The target is a SnoaL-like domain-containing protein from Bacteroidota.

Target sequence: MTLTFCACNQDRIPAEDTVNTHSALINEYFDNFNQHDWKSMAAMYSDTAAFKDPSLGQGLVYQTHEQIIHKYTALQQGIPDVNDTIINMYPSGDDYMIVEFISRGTLPDSTTFTLPICSIFKIENGKITNDFTYYNNSGEK

Starting minibinder sequence: NPGETEEEREIREYLIGLILKLYAVDHGVESEEGKRKYEKLEKKLKGMSVSELNDYLIRNFRF

In silico complex, binder last:
């Protein structure tokens, strides 16, 4: 049931509608990822997005769309069947979506991998502004 | 590497190139410190088997 408030502030939108909008955005993100449409995927981020990611070193690293596209284009060369399957989504407030997913692919020697990943997406004005990703990493960089 | 087949050597060299390319994209290699870290990584990777390179790839780059 979609609820529209007729209180003293008619521009209020129920949290359910925001959650549904953000869930759809995350599904679109993973659809773009799984089609290897890196340009469309990168366009879902703000012009400069903040990342926390073991692969990028310690702390916040800011990336442009071009940097995101270049990274995943290179990744696809080595793992042409890379695929990320959403397992769970957890909304946190209006701005955050926590996503558990499994990454799979075939390595150049024909062995396969399965890697559980958790990402925390911050969504502002229909764009991902923060992407904090956690997975089983080799530790120190 | 001693004991490896030609196919294993080709796969290993491909993985090394891929890892170094991903590293350069993620960290940049234009500064002297960046070049030194890249070269240090390259030397480390050249000592790895295919199995070790596979593990390095899946544990050090976001998918």
């Amino acid at each position: 049931m979609t609820l529209t408030f007729c209180a003293c502030n008619q521009d209020r939108i129920p949290a359910e509608d925001t959650v549904n909008t953000h869930s759809a955005l995350i599904n679109e993100y993973f659809d773009n990822f799984n089609q290897h449409d890196w340009k469309s995927m990168a366009a879902m981020y703000s012009d400069t997005a903040a990342f926390k990611d073991p692969s990028l070193g310690q702390g916040l690293v800011y990336q442009t769309h071009e940097q995101i596209i270049h990274k995943y284009t290179a990744l696809q060369q080595g793992i042409p069947d890379v695929n990320d399957t959403i397992i769970n989504m957890y909304p946190s407030g209006d701005d955050y979506m926590i996503v558990e997913f499994i990454s799979r692919g075939t390595l150049p020697d024909s062995t396969t991998f399965t890697l559980p990943i958790c990402s925390i997406f911050k969504i502002e004005n229909g764009k991902i502004t923060n992407d904090f990703t956690y997975y089983n990493n080799s530790g120190e960089k | 590497n001693p004991g490896e087949t030609e196919e294993e050597r080709e796969i290993r060299e491909y993985l090394i190139g891929l890892i170094l390319k991903l590293y350069a994209v993620d960290h940049g290699v234009e500064s002297e410190e960046g070049k030194r870290k890249y070269e240090k990584l390259e030397k480390k990777l050249k000592g790895m088997s295919v199995s070790e390179l596979n593990d390095y790839l899946i544990r050090n780059f976001r998918f």

All structures and shifts in binding described here are computational predictions, with no measurement to confirm them.

## Variant 1

Problem: The starting binder is the first template, the best design so far. How do Y14F and D26N, both in its first helix, affect it?

Solution: The rank barely moves, so the template stays. F14 loses tyrosine's hydrogen bond to the backbone of target Q77 but packs against G78 as well as P108. Neutral N26 gives up a salt bridge to target K71 while still touching L56.

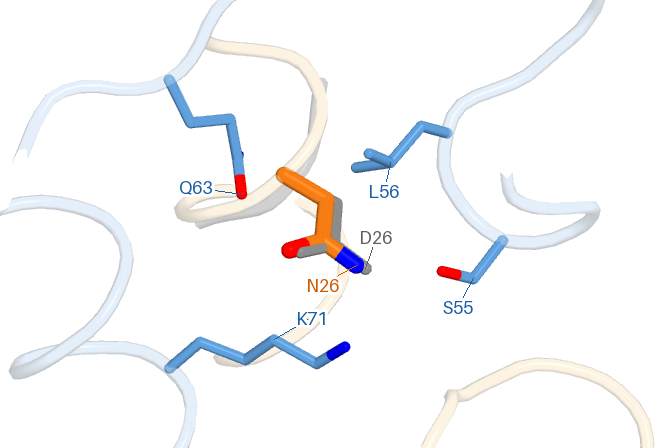
D26N is shown near target S55, L56 and K71, with the old side chain gray, the new one orange and target residues blue. In every panel, a dashed line is a polar contact in that particular model; the text goes by what most predictions agree on, which may be fewer bonds.

## Variant 2

Problem: What happens with D55S and R59S in the binder's third helix?

Solution: The pair is predicted to be harmless, though no gain. Position 55 goes from no steady contact to grazing target G139 and E140. S59 trades arginine's hydrogen bond to target N136 for one to the G139 backbone, possibly an even exchange.

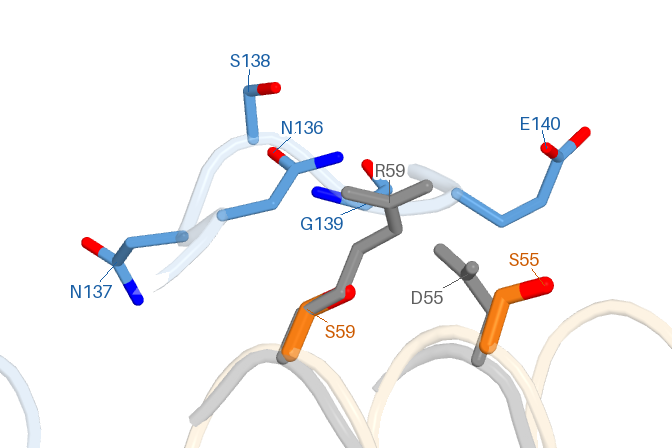
R59S and D55S appear with target N136 through E140.

## Variant 3

Problem: How does R59S fare alone?

Solution: It ranks level with the template. The hydrogen bonds to target N136 and N137 disappear, leaving only packing against N137, so arginine seems dispensable here.

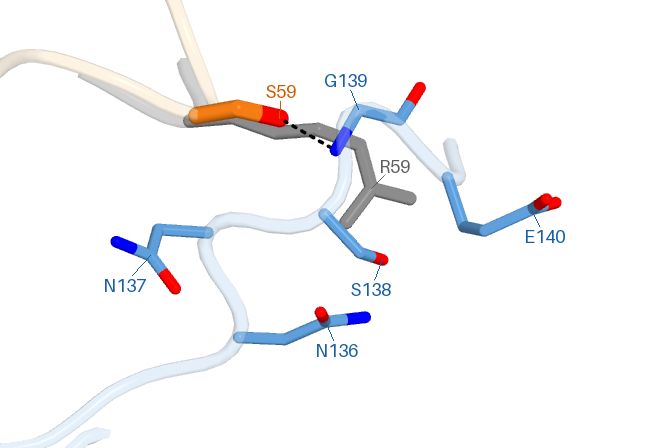
R59S is drawn beside target N136 through E140.

## Variant 4

Problem: What follows from I58V in the third helix and F63D at the binder's C-terminus?

Solution: The variant ranks far lower. In the template, I58 rests on target L107 and F113, while F63 lies among L75, I79, S103, F113 and L115. The variant cannot be placed reliably. Burying a carboxylate in that largely nonpolar pocket is a plausible cause, though I58V may contribute.

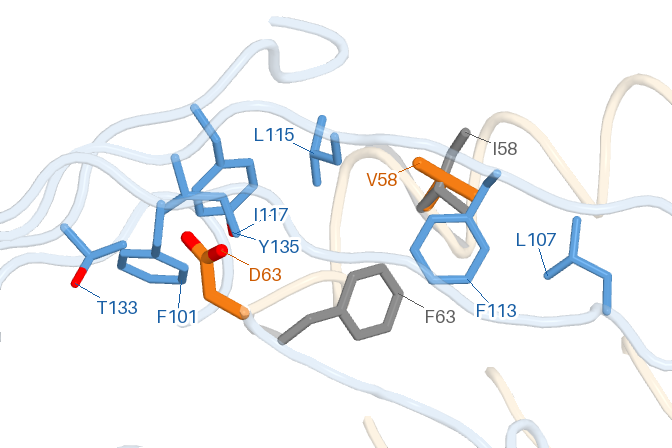
F63D and I58V, laid onto the earlier design's pose, appear with target L107, F113 and L115.

## Variant 5

Problem: How does the binder respond to L22I in the first helix, L57D in the third and F63M at the terminus?

Solution: Together they are predicted to be very harmful. No trustworthy pose emerges to compare with the template, where L22 touches target A74 and L75, and L57 touches I79. Aspartate probably suits that greasy contact poorly, but no single change can be blamed.

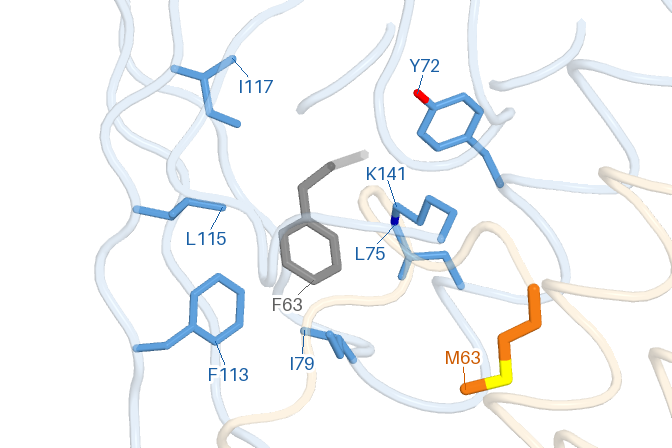
F63M is overlaid on the earlier design's pose near target L75, I79, F113 and L115.

## Variant 6

Problem: What does D26N do by itself?

Solution: The ranking is essentially unchanged. N26 stays against target L56 and replaces the K71 salt bridge with a hydrogen bond to the S55 backbone. A negative charge appears optional here.

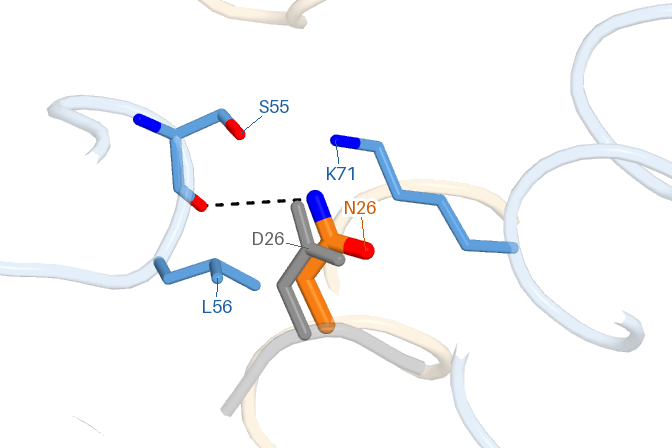
D26N is shown with target S55, L56 and K71.

## Variant 7

Problem: What is the effect of R62L in the binder's terminal loop?

Solution: It ranks lower. R62 forms a salt bridge with target D131, hydrogen-bonds to Y72 and packs against D53, T133 and Y135. Leucine touches only F113, and the binder shifts, losing the bond from its H27 to target S55. This polar, acidic site probably needs arginine's charge and reach.

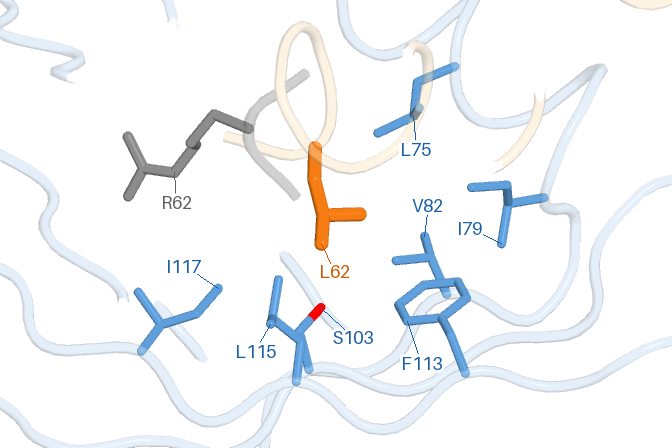
R62L appears with target L75, I79, F113 and L115.

## Variant 8

Problem: How do Y14W and L15I, neighbors in the first helix, compare with the template?

Solution: The pair is predicted to be harmful. W14 lies against target Q77, G78 and P108 without tyrosine's hydrogen bond, while I15 keeps leucine's contact with P108. The larger ring or isoleucine's branching may fit poorly, but the contacts do not settle it.

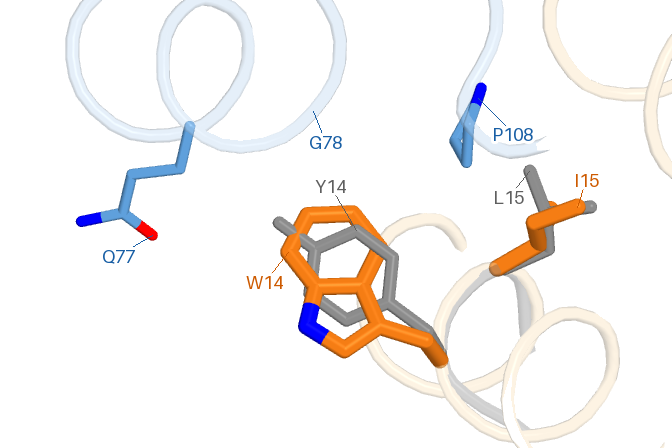
Y14W and L15I are drawn beside target Q77, G78 and P108.

## Variant 9

Problem: What comes of V50E in the third helix with F61M in the terminal loop?

Solution: This variant falls below the template. V50 packs against target D109, so glutamate brings two negative charges together, and repulsion is a likely cost. The effect of M61, whose backbone bonds to target Y135 where F61 only brushed it, cannot be separated out.

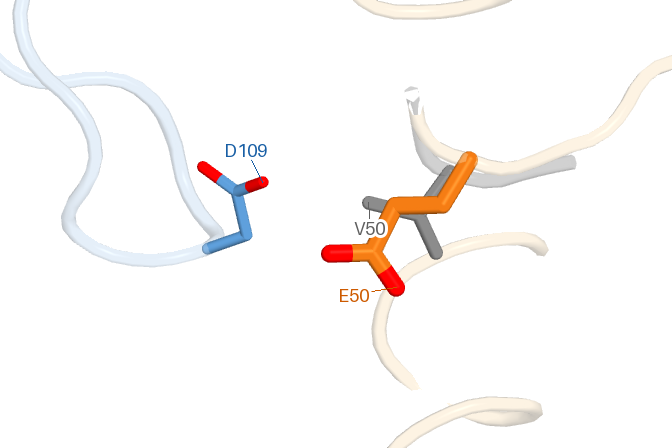
V50E is shown next to target D109.

## Variant 10

Problem: How do E52Q in the third helix and F63V at the terminus fare?

Solution: The variant ranks higher and becomes the template. Neither residue at position 52 makes steady target contact. V63 lets go of target I79 and L115, keeps L75, S103 and F113, and adds a backbone hydrogen bond to S103. A smaller nonpolar side chain may seat the terminus better, although removing the charge of E52 could also matter.

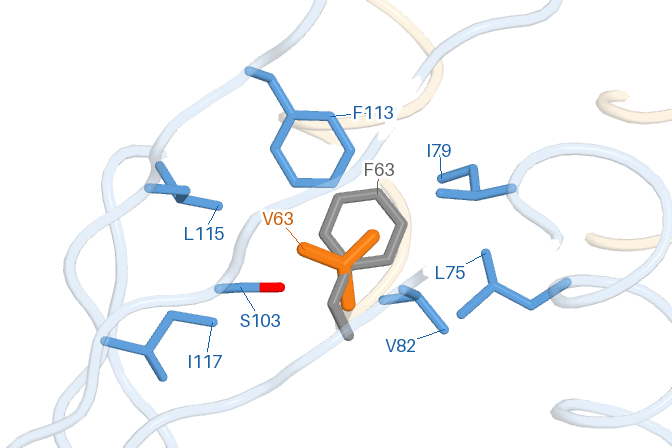
F63V appears with target L75, I79, S103, F113 and L115.

## Variant 11

Problem: What does Y14R do to the new template's first helix?

Solution: It is predicted to be harmless, and the template stays. R14 loses the hydrogen bond to target Q77 and hardly reaches P108, while binder L18 regains contact with target G78. Tyrosine's bond seems to contribute little.

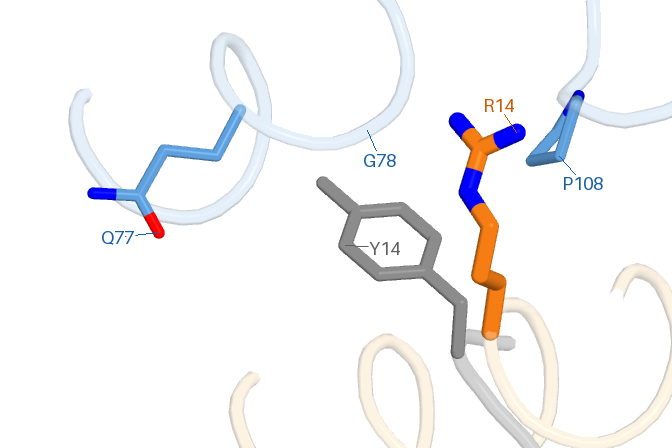
Y14R is drawn with target Q77, G78 and P108.

## Variant 12

Problem: What results from K21M in the first helix, N60A in the third and F61M just beyond it?

Solution: The rank drops sharply. M21 keeps target A74 but loses lysine's hydrogen bond to Q77, and A60 loses asparagine's bonds to target N137 and K141. M61 moves onto target L75 and F113 as the binder shifts. The new packing apparently cannot replace the polar anchors.

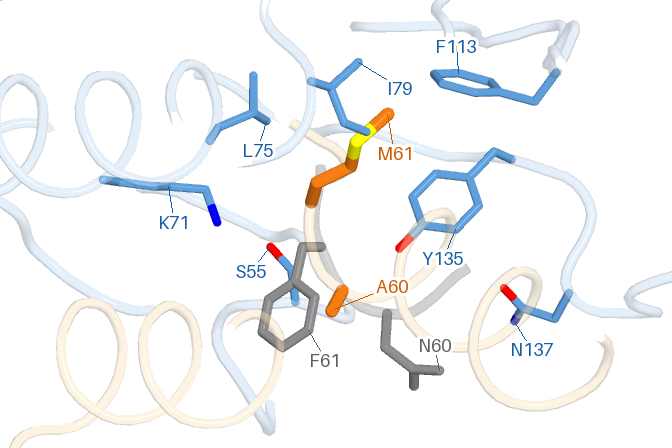
F61M and N60A are shown with target S55, K71, L75, F113 and N137.

## Variant 13

Problem: Where does R59N, in the third helix, rank?

Solution: It ranks lower. Packing against target N137 replaces a backbone hydrogen bond to it, and binder R62 swaps a bond to target Y135 for one to Y72. Serine also lost the N137 bond, without penalty on the earlier template, so these contacts leave the drop unexplained.

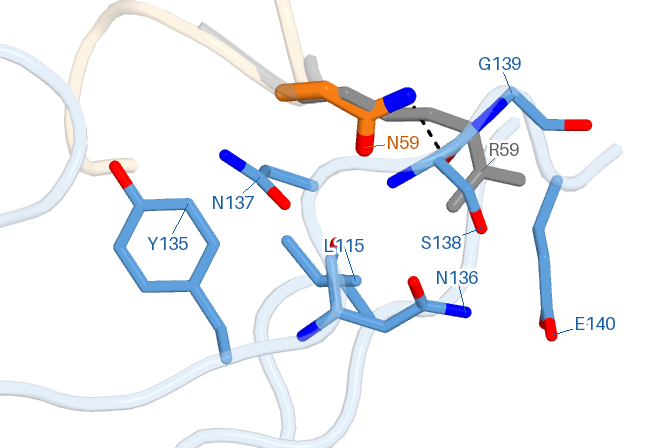
R59N appears beside target L115 and Y135 through E140.

## Variant 14

Problem: How does the binder take K44D in its second helix with V50F and R59Y in its third?

Solution: The combination is predicted to be very harmful. D44 loses lysine's hold on target K141, and F50 only skims D109. Y59 packs against target L115 and N137, while binder R62 loses its contacts with target Y135. The ring may disturb R62, but any of the three could be responsible.

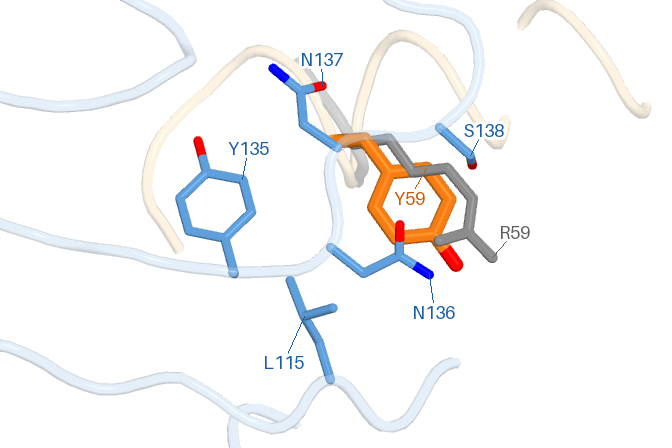
R59Y is drawn with target L115, Y135 and N137.

## Variant 15

Problem: What happens when Y14T and K21W in the first helix accompany R59L in the third?

Solution: The result ranks far below the template. T14 leaves target Q77 and P108, and W21 packs against Q77 instead of hydrogen-bonding to it. The backbone bond at position 59 moves from target N137 to Y135, to which binder R62 loses its own. Several losses may add up.

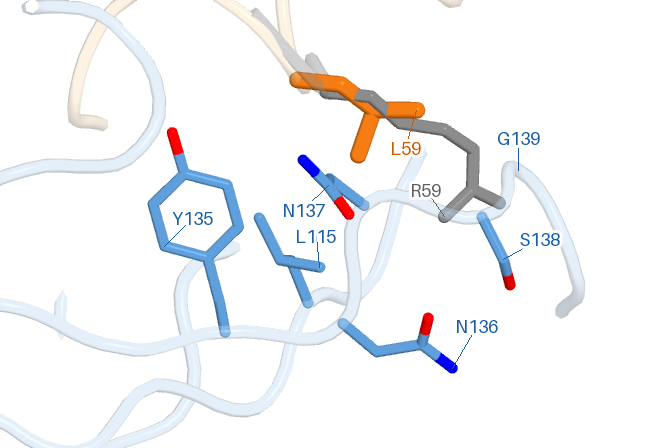
R59L is shown with target L115, Y135 and N137.

## Variant 16

Problem: What is the effect of Y14F alone?

Solution: It is predicted to be helpful and is carried forward. Without the hydroxyl, the ring packs against target Q77, G78 and P108, and that fit may outweigh the lost hydrogen bond. Paired with D26N on the starting binder it brought no gain, so context seems to matter.

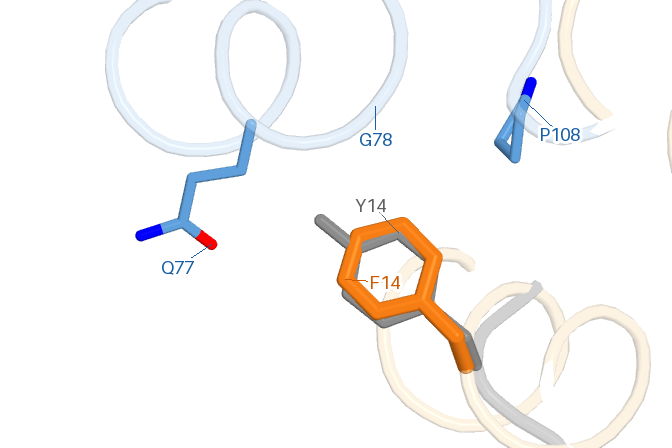
Y14F appears against target Q77, G78 and P108.

## Variant 17

Problem: How does L15F, next along the first helix, fare?

Solution: It ranks much lower. F15 adds target D109 to leucine's contact with P108, but binder K44 and M48 lose touch with target K141 and E140. The bulky ring may disturb how the helices sit, though the contacts do not show how.

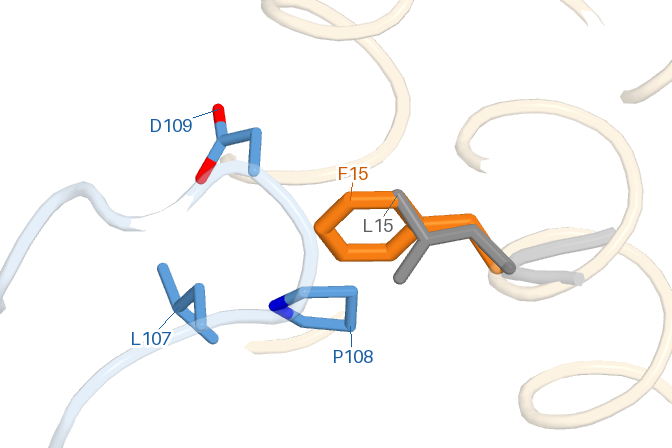
L15F is drawn near target L107, P108 and D109.

## Variant 18

Problem: What do L18F in the first helix and I58L and R59S in the third do together?

Solution: They rank higher and form the new template. Position 18 moves from target A74 onto L75, G78 and I79, and L58 adds target L107 and L115 to F113. S59 leaves target N137 for G139 and a backbone bond to K141. Broader nonpolar packing is a plausible explanation, since R59S alone was neutral earlier, but no change is isolated on this template.

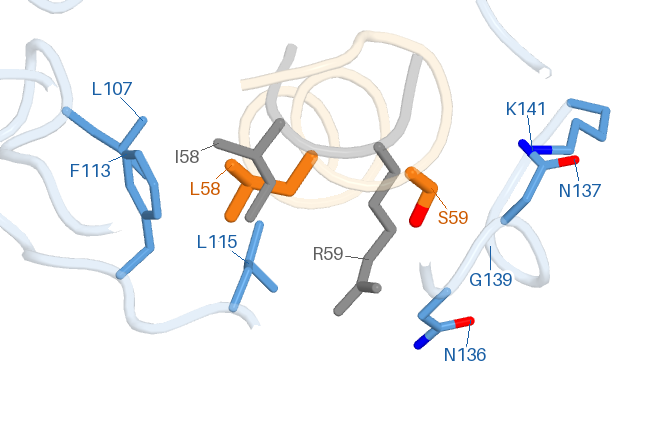
R59S and I58L are shown with target L107, F113, L115, G139 and K141.

## Variant 19

Problem: What follows from L15Y and D26P in the first helix?

Solution: The pair ranks far lower. Y15 gains a hydrogen bond to target D109, but binder I11 loses target P108, perhaps through crowding. P26 drops the salt bridge to target K71, which asparagine lost harmlessly. Proline may also distort the helix, as binder H27 loses its bond to target S55.

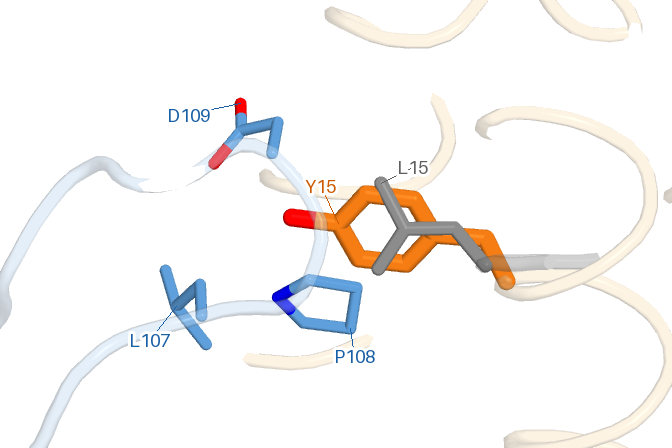
L15Y appears with target L107, P108 and D109.

## What the target wants

The best design is variant 18, carrying Y14F, L18F, E52Q, I58L, R59S and F63V. It ranks far higher than the start and has a confidently predicted interface.

Final sequence: NPGETEEEREIREFLIGFILKLYAVDHGVESEEGKRKYEKLEKKLKGMSVSQLNDYLLSNFRV

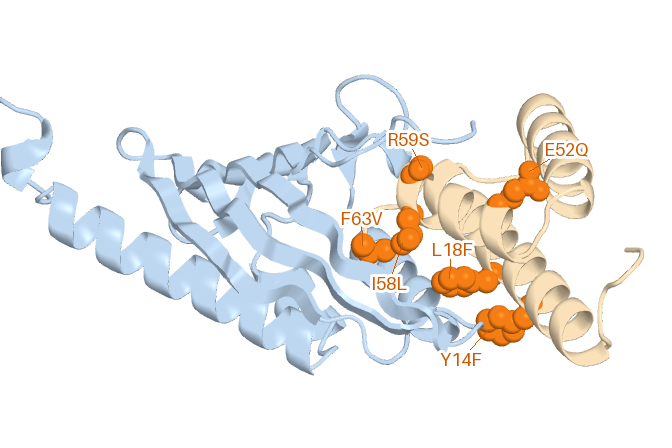
The final complex shows the target in pale blue, the binder in pale orange and side chains that differ from the start as orange spheres.

The predictions favor a nonpolar first helix face, with binder I11, F14 and L15 around target P108, and F18 and L22 against target L75. Binder L58 covers target L107, F113 and L115, and a compact V63 sits by S103 and F113. Of these preferences, phenylalanine at 14 is the one gain shown by a single change.

Among polar contacts, they favor binder R62 reaching target D53, Y72 and D131. Binder K21, K44 and N60 look worth keeping, though each was changed only alongside others. Position 26 tolerates asparagine, and 59 accepts arginine or serine.

They disfavor phenylalanine at 15, asparagine at 59 and leucine at 62. Evidence from combined changes also argues against tyrosine at 15, proline at 26, bulky nonpolar or aromatic residues at 59, and acids at 50, 57 or 63, where they would face target D109 or nonpolar surface.